The target is a DUF126 domain-containing protein from Actinomycetota.

Target sequence: MRGRCLHAGTAVGRVLVLSEPLSLWGGADAATGVITDERHPQCGELLGGRIVVMPGSRGSSSSASVLAEMLRAGVGPAGLVVPRADPILVIGALVAEELYGRGIPIVELADVSELRQNTSVRVTAVGEHAVIEEEA

Starting nanobody, numbered sequentially along the chain: QVQLVESGGGLVQAGGSLRLSCAASGSVSSIRFAGWYRQAPGKQREVVATSRRDGSTDYADSVKGRFTISRDNDKNTVDLQMNNLKPEDTADYYCRALIRTRSGLILVYWGQGTQVTVSS

Co-folded model of the target and the binder:
């Protein structure tokens, strides 16, 4: 699968497809990486180490700080896949990279429906391009 | 630390009832999201019922009208009343809870499971 690089990096992880939008602000715990939004179908799932597919995104400036804090604490996603560019998520990854050396790849992929739940994938985001490949 | 312990499983005839109980013990400040899940032999674990702090609940279609989830926040328990049991309800039943610990962390815990067998 090919997409656009929004934040550079390489990661391997199991795909977590979010079935509904999630605001990291108020919906995830920065200290544990747990989805805490009790109305979300995946409440209690761990974001840590996953390639998280975010279905649609609304900017909340506070979500950038939550993402950066999860990455600092070692409990954040290994990578993010979004259907449209999300500058708040990119800022969060940038802050984590610049302050802690813990940035992650963020990829824009127009058709995320090809990513299957719990499949292990490698994400390579370099320059303006990204590739997502299944791992054995 | 925190542990979830299930009880109330066993052998029951079709049409019968069982009440499963899940007790959270240890460094528990509060139970947030909680639920009952089940896994039949050779199948994937599935959600049966969930309970939120605000008292709202959800059920799998296969158990609606027959199963009731309830919680007691003073006793830190989450119960599943199972009525009109069917052979296809035979499974290992697991409690899962999102718990705020006394140190302030929010973590998910699973119980070890309790077996329910429904005979025809």

All structures and outcomes here are computed predictions, and none has been confirmed by experiment.

## Trial 1: Arg52Tyr

As far as binding the target goes, Arg52Tyr is predicted to be detrimental. Arg52, in the binder's CDR2 loop, lies against target Glu38 and Arg39 and hydrogen-bonds to the Glu38 backbone. Tyrosine removes a positive charge close to Arg39, yet the variant cannot be placed reliably on the target. Arginine's contacts may be worth more than the repulsion costs.

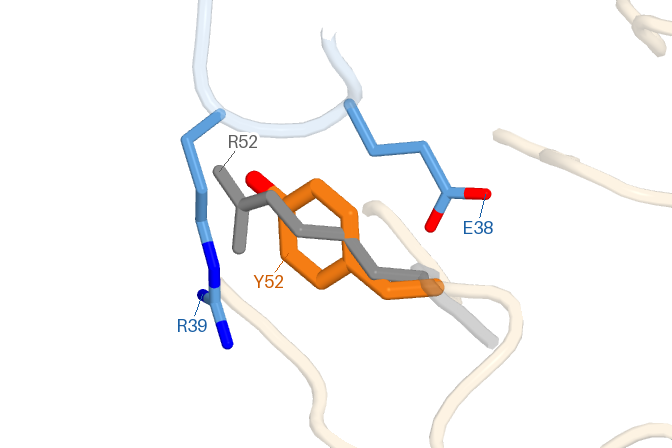
Arg52Tyr beside target Glu38 and Arg39, with the old side chain gray, the new one orange and target residues blue. These views use one predicted model apiece and draw its polar contacts as dashes; only those that persist from model to model count as bonds in the text.

## Trial 2: Arg52Phe

The Arg52Phe variant is predicted to engage the target less strongly than the incumbent, which is still the starting design. Its binding position is uncertain. A phenyl ring cannot donate arginine's hydrogen bond to the target backbone, which may account for the loss.

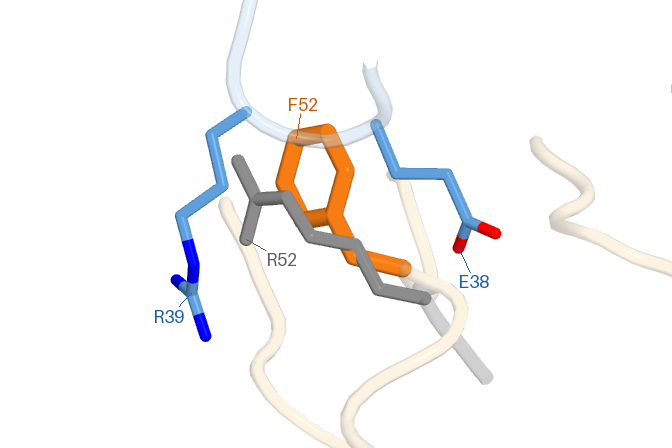
Arg52Phe laid onto the earlier pose, with target Glu38 and Arg39.

## Trial 3: Ser29Phe and Ile106Leu

Under Ser29Phe and Ile106Leu, the interface is expected to weaken. Binder Ser29, in CDR1, has no consistent target contact. Ile106, in CDR3, rests against target Thr36 and hydrogen-bonds through its backbone to target Thr32. The variant has no dependable placement, and this trial alone cannot separate the two mutations.

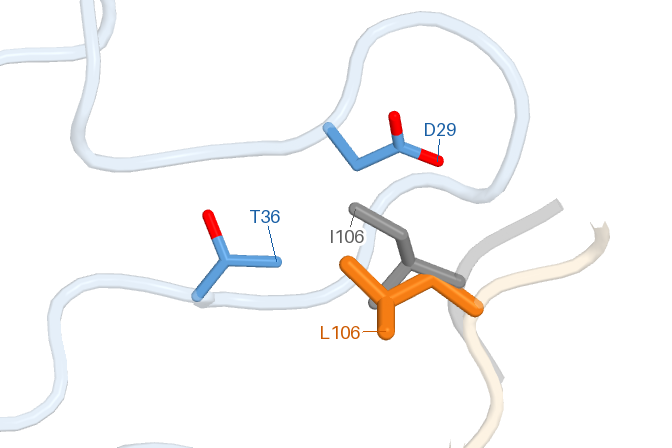
Ile106Leu with target Asp29 and Thr36.

## Trial 4: Leu107Glu

For Leu107Glu, the computed verdict is a loss. This CDR3 leucine sits against target Thr32, and with glutamate the modelled complex becomes uncertain. A carboxylate is costly to pull out of water, so it may be a poor substitute at a nonpolar contact.

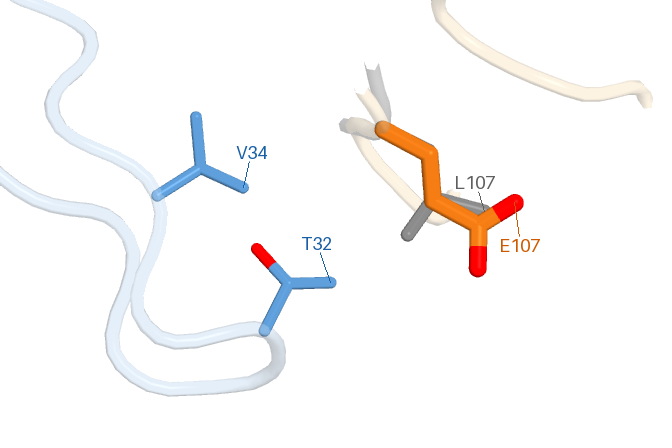
Leu107Glu with target Thr32 and Val34.

## Trial 5: Ile106Leu

For predicted binding, Ile106Leu on its own is detrimental, so the loss in trial 3 need not involve Ser29Phe. The contacts with target Thr32 and Thr36 can no longer be assigned with confidence. Leucine matches isoleucine in size but branches differently, suggesting that shape matters here.

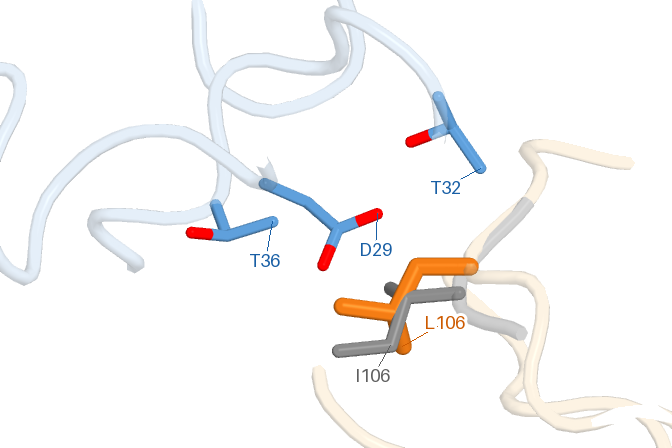
Ile106Leu with target Asp29, Thr32 and Thr36.

## Trial 6: Phe33Tyr and Leu98Tyr

The variant with Phe33Tyr and Leu98Tyr is modelled as engaging the target less strongly than the incumbent. Phe33 in CDR1 contacts target Glu38 and Cys43, while Leu98 in CDR3 contacts target Thr36. Both mutations add bulk and a hydroxyl. Crowding is possible, but no reliable arrangement emerges, and neither mutation can be singled out.

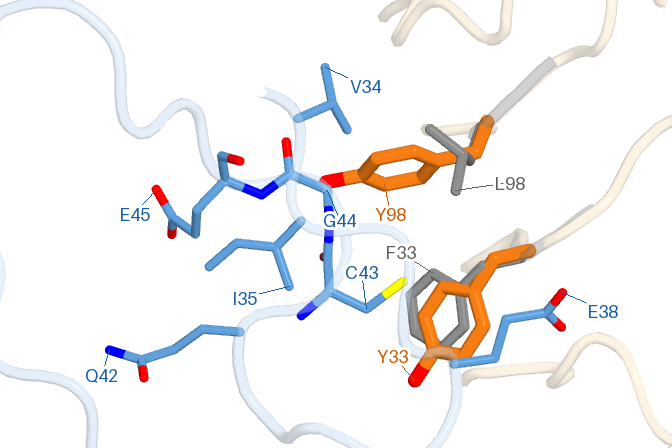
Phe33Tyr and Leu98Tyr laid onto the earlier pose, with target residues including Val34, Glu38 and Cys43.

## Trial 7: Ile106Tyr

Under Ile106Tyr, the predicted interface becomes stronger. Tyrosine keeps the backbone hydrogen bond to target Thr32 and the contact with Thr36, and adds both packing and a backbone hydrogen bond with target Asp29. The ring plausibly spans a surface that isoleucine and leucine are too short to cover.

Contacts also shift around target Glu38, which gains a salt bridge with binder Arg32 and a hydrogen bond with the backbone of binder Phe33, while losing its packing against binder Arg53. This variant becomes the incumbent.

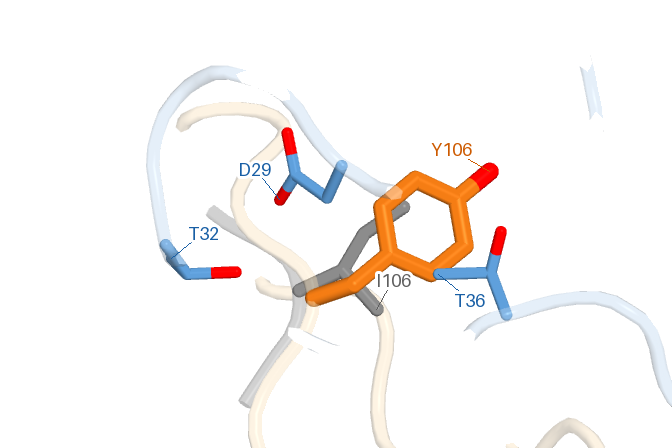
Ile106Tyr with target Asp29, Thr32 and Thr36.

## Trial 8: Arg52Tyr with Tyr106 present

In terms of predicted binding, Arg52Tyr is strongly detrimental to the new incumbent. Arginine still bonds to the backbone of target Glu38 and lies against Arg39, and tyrosine again leaves the placement unresolved. The improved CDR3 apparently cannot make up for this change in CDR2.

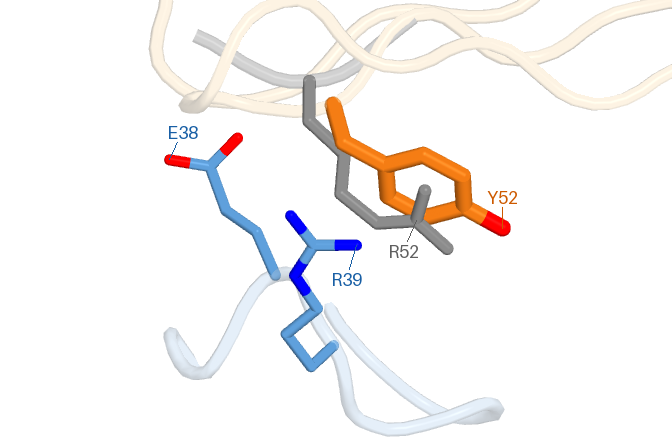
Arg52Tyr superimposed on the earlier pose, near target Glu38 and Arg39.

## Trial 9: Leu105Ser and Val108Met

The variant carrying Leu105Ser and Val108Met is predicted to engage the target more strongly than the incumbent. Both sites are in CDR3. Where Leu105 rests on target Thr32, serine only grazes target Asp29, Ala31 and Thr32. Methionine keeps valine's contact with target Gly44 and also reaches Cys43.

The gain could come from that longer reach, from a small polar residue at 105, or from both. The two mutations are carried forward together.

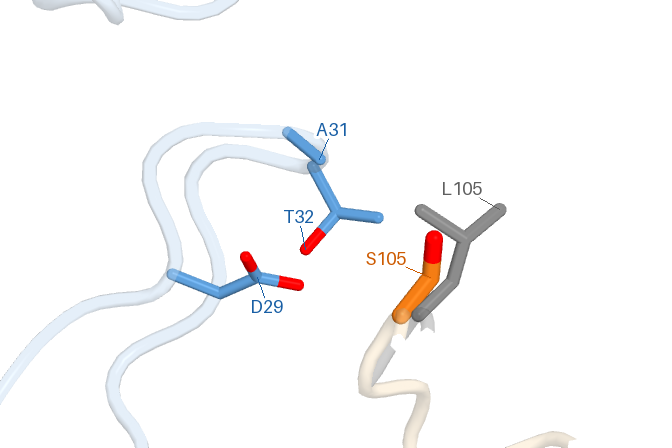
Leu105Ser with target Asp29, Ala31 and Thr32.

## Trial 10: Phe33Val and Leu107Ile

For Phe33Val with Leu107Ile, the computed verdict is a large loss, and the binder finds no well-defined position. Valine may be too short to replace the ring against target Glu38 and Cys43, while isoleucine changes the shape presented to target Thr32. Either or both could be responsible.

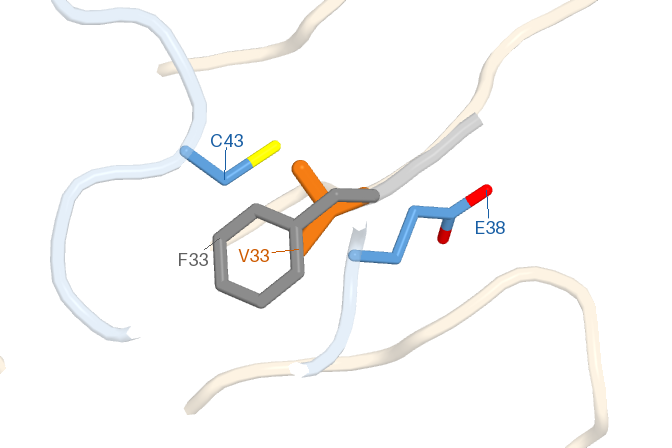
Phe33Val with target Glu38 and Cys43.

## Trial 11: Arg32Leu

As far as binding goes, Arg32Leu is expected to be highly detrimental. In the incumbent, this CDR1 arginine forms a salt bridge with target Glu38. Leucine has no charge to offer, and the variant cannot be docked with confidence, which suggests that the pairing helps anchor the binder.

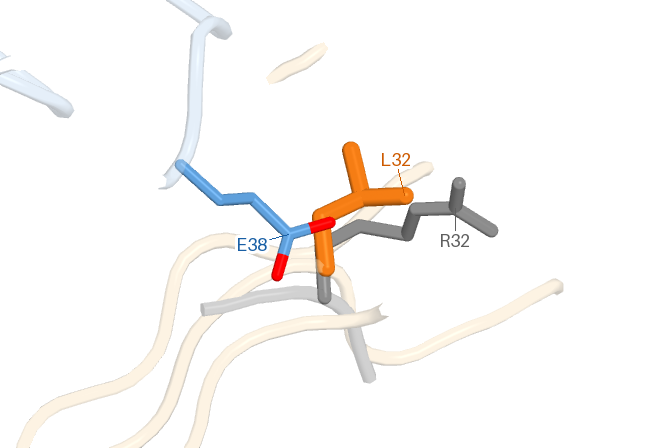
Arg32Leu laid onto the earlier pose, with target Glu38.

## Trial 12: Tyr106Trp

The Tyr106Trp variant is predicted to engage the target far less strongly than the incumbent. Tyrosine's contacts with target Asp29, Thr32 and Thr36 give way to an uncertain arrangement. Tryptophan is broader and lacks the hydroxyl. Together with the leucine result, this suggests a need for a particular fit that hydrophobic bulk alone does not meet.

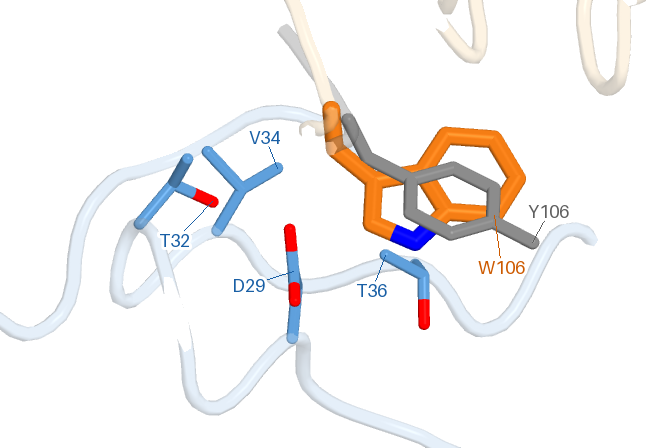
Tyr106Trp laid onto the earlier pose, with target Asp29, Thr32, Val34 and Thr36.

## Trial 13: Arg52Trp

Under Arg52Trp, the modelled interface becomes much weaker, with no trustworthy geometry. Like the smaller rings, a rigid indole probably cannot both lie along target Glu38 and Arg39 and direct a hydrogen bond to the backbone, as flexible arginine does.

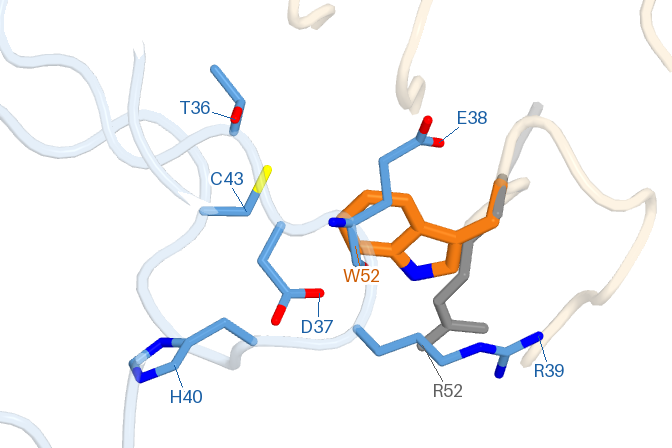
Arg52Trp laid onto the earlier pose, with target residues including Glu38, Arg39 and His40.

## Trial 14: Arg52Tyr with Ser105, Tyr106 and Met108 present

For Arg52Tyr in this background, the predicted verdict is a large loss. Arginine's contacts with target Glu38 and Arg39 again have no clear replacement. Tyrosine has now lost in three backgrounds, so the problem seems to lie with the substitution itself.

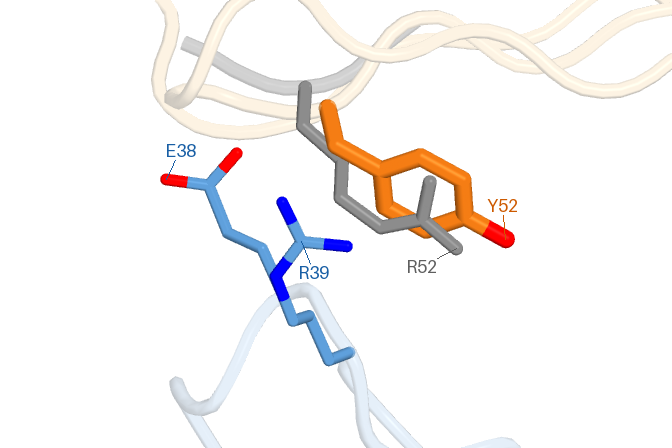
Arg52Tyr overlaid on the earlier pose, beside target Glu38 and Arg39.

## Trial 15: Arg32Lys

For predicted binding, Arg32Lys is severely detrimental. Lysine keeps the positive charge, but the complex is too uncertain to show a salt bridge with target Glu38. Since leucine also loses here, the site may depend on arginine's reach and its flat guanidinium group, which can donate paired hydrogen bonds to a carboxylate.

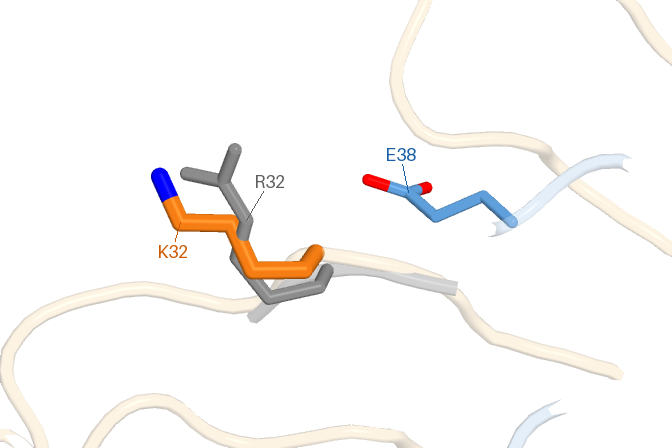
Arg32Lys laid onto the earlier pose, with target Glu38.

## Trial 16: Phe33Trp and Arg53Tyr

With Phe33Trp and Arg53Tyr, the binder is expected to engage the target much less strongly than the incumbent. Both original residues hydrogen-bond to target Glu38 through their backbones, and Phe33 also lies against Glu38 and Cys43. Bulky rings might displace those backbones, but the variant's placement is unresolved and the two effects cannot be separated.

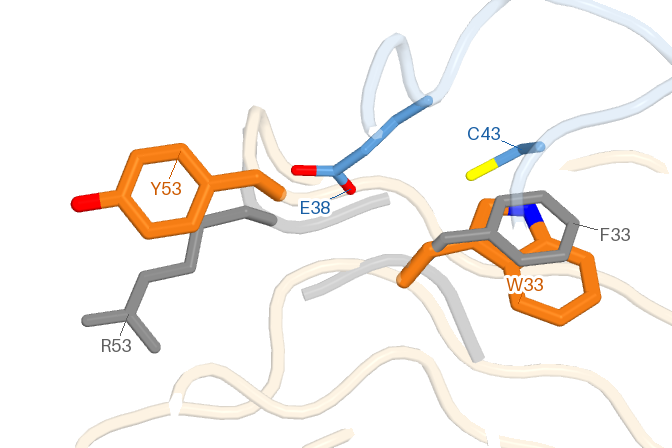
Phe33Trp and Arg53Tyr laid onto the earlier pose, with target Glu38 and Cys43.

## Trial 17: Phe33Arg

Under Phe33Arg, the interface is predicted to strengthen. Arginine retains phenylalanine's backbone hydrogen bond to target Glu38 and its packing against Glu38 and Cys43. Its side chain adds hydrogen bonds to the target backbone at Glu38 and His40, while binder Met108 loses contact with Cys43.

Arginine's hydrocarbon stem appears to take over the ring's role, with its polar tip supplying bonds that phenylalanine cannot. This variant becomes the incumbent.

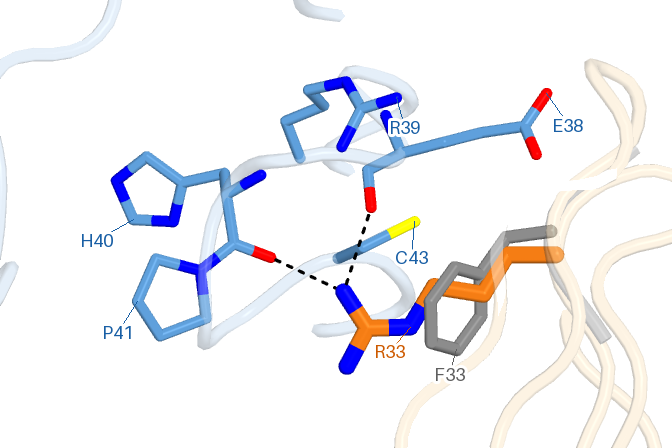
Phe33Arg with target Glu38, Arg39, His40, Pro41 and Cys43.

## Trial 18: Arg52Val

For Arg52Val, the computed verdict is a loss. Valine still touches target Glu38, and binder Arg32 gains packing there, but the hydrogen bond from position 52 and its contact with target Arg39 disappear. As with the aromatic replacements, relieving the charge repulsion does not seem to repay what is given up.

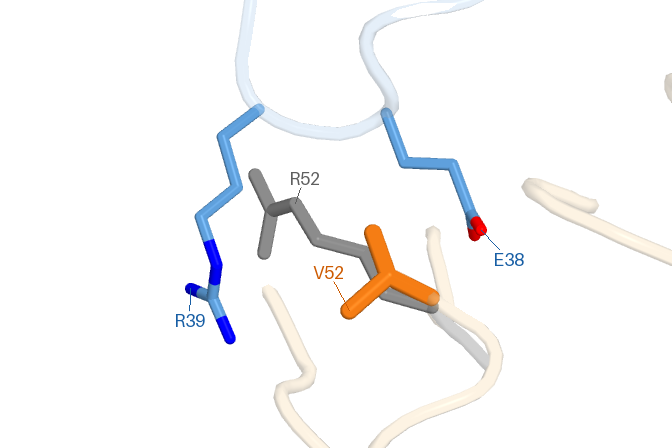
Arg52Val with target Glu38 and Arg39.

## What the target wants from a binder

The best design overall comes from trial 17 and carries Phe33Arg, Leu105Ser, Ile106Tyr and Val108Met. It is predicted to bind far better than the starting design, although confidence in its modelled interface is only moderate.

Final sequence: QVQLVESGGGLVQAGGSLRLSCAASGSVSSIRRAGWYRQAPGKQREVVATSRRDGSTDYADSVKGRFTISRDNDKNTVDLQMNNLKPEDTADYYCRALIRTRSGSYLMYWGQGTQVTVSS

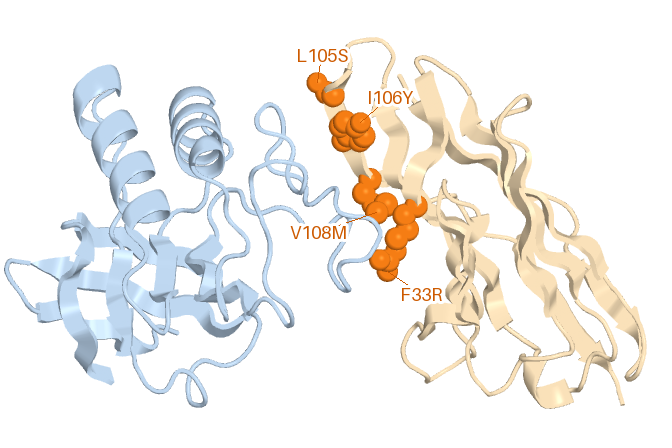
The final complex, with the target pale blue, the binder pale orange and the side chains that differ from the start as orange spheres.

The predictions favor a binder that surrounds Glu38, in a target loop, with polar contacts. In CDR1 this means arginine at 32 for the salt bridge, and arginine at 33 to bond to the target backbone while lying against Cys43. In CDR2, Arg52 is preferred to every replacement tried, despite the nearby target Arg39. The backbone of binder Arg53 also bonds to Glu38. Binder Asp54 and Ser56 meet Arg39 with a salt bridge and a hydrogen bond respectively, though neither is tested by mutation.

In CDR3, the predictions favor tyrosine at 106, spanning target Asp29, Thr32 and Thr36, with leucines retained at 98 and 107 against the two threonines. Small, polar Ser105 and flexible Met108, the latter resting on target Gly44, are supported only as a pair.

The predictions argue against aromatics or valine at binder position 52, leucine or lysine at 32, leucine or tryptophan at 106, and glutamate at 107. Tyrosine, valine and tryptophan at 33 appear only in losing double mutants, so the case against them is less firm. Even conservative swaps can be costly here: the modelled interface seems to favor side chains that preserve the existing fit while adding hydrogen bonds to the target's loops.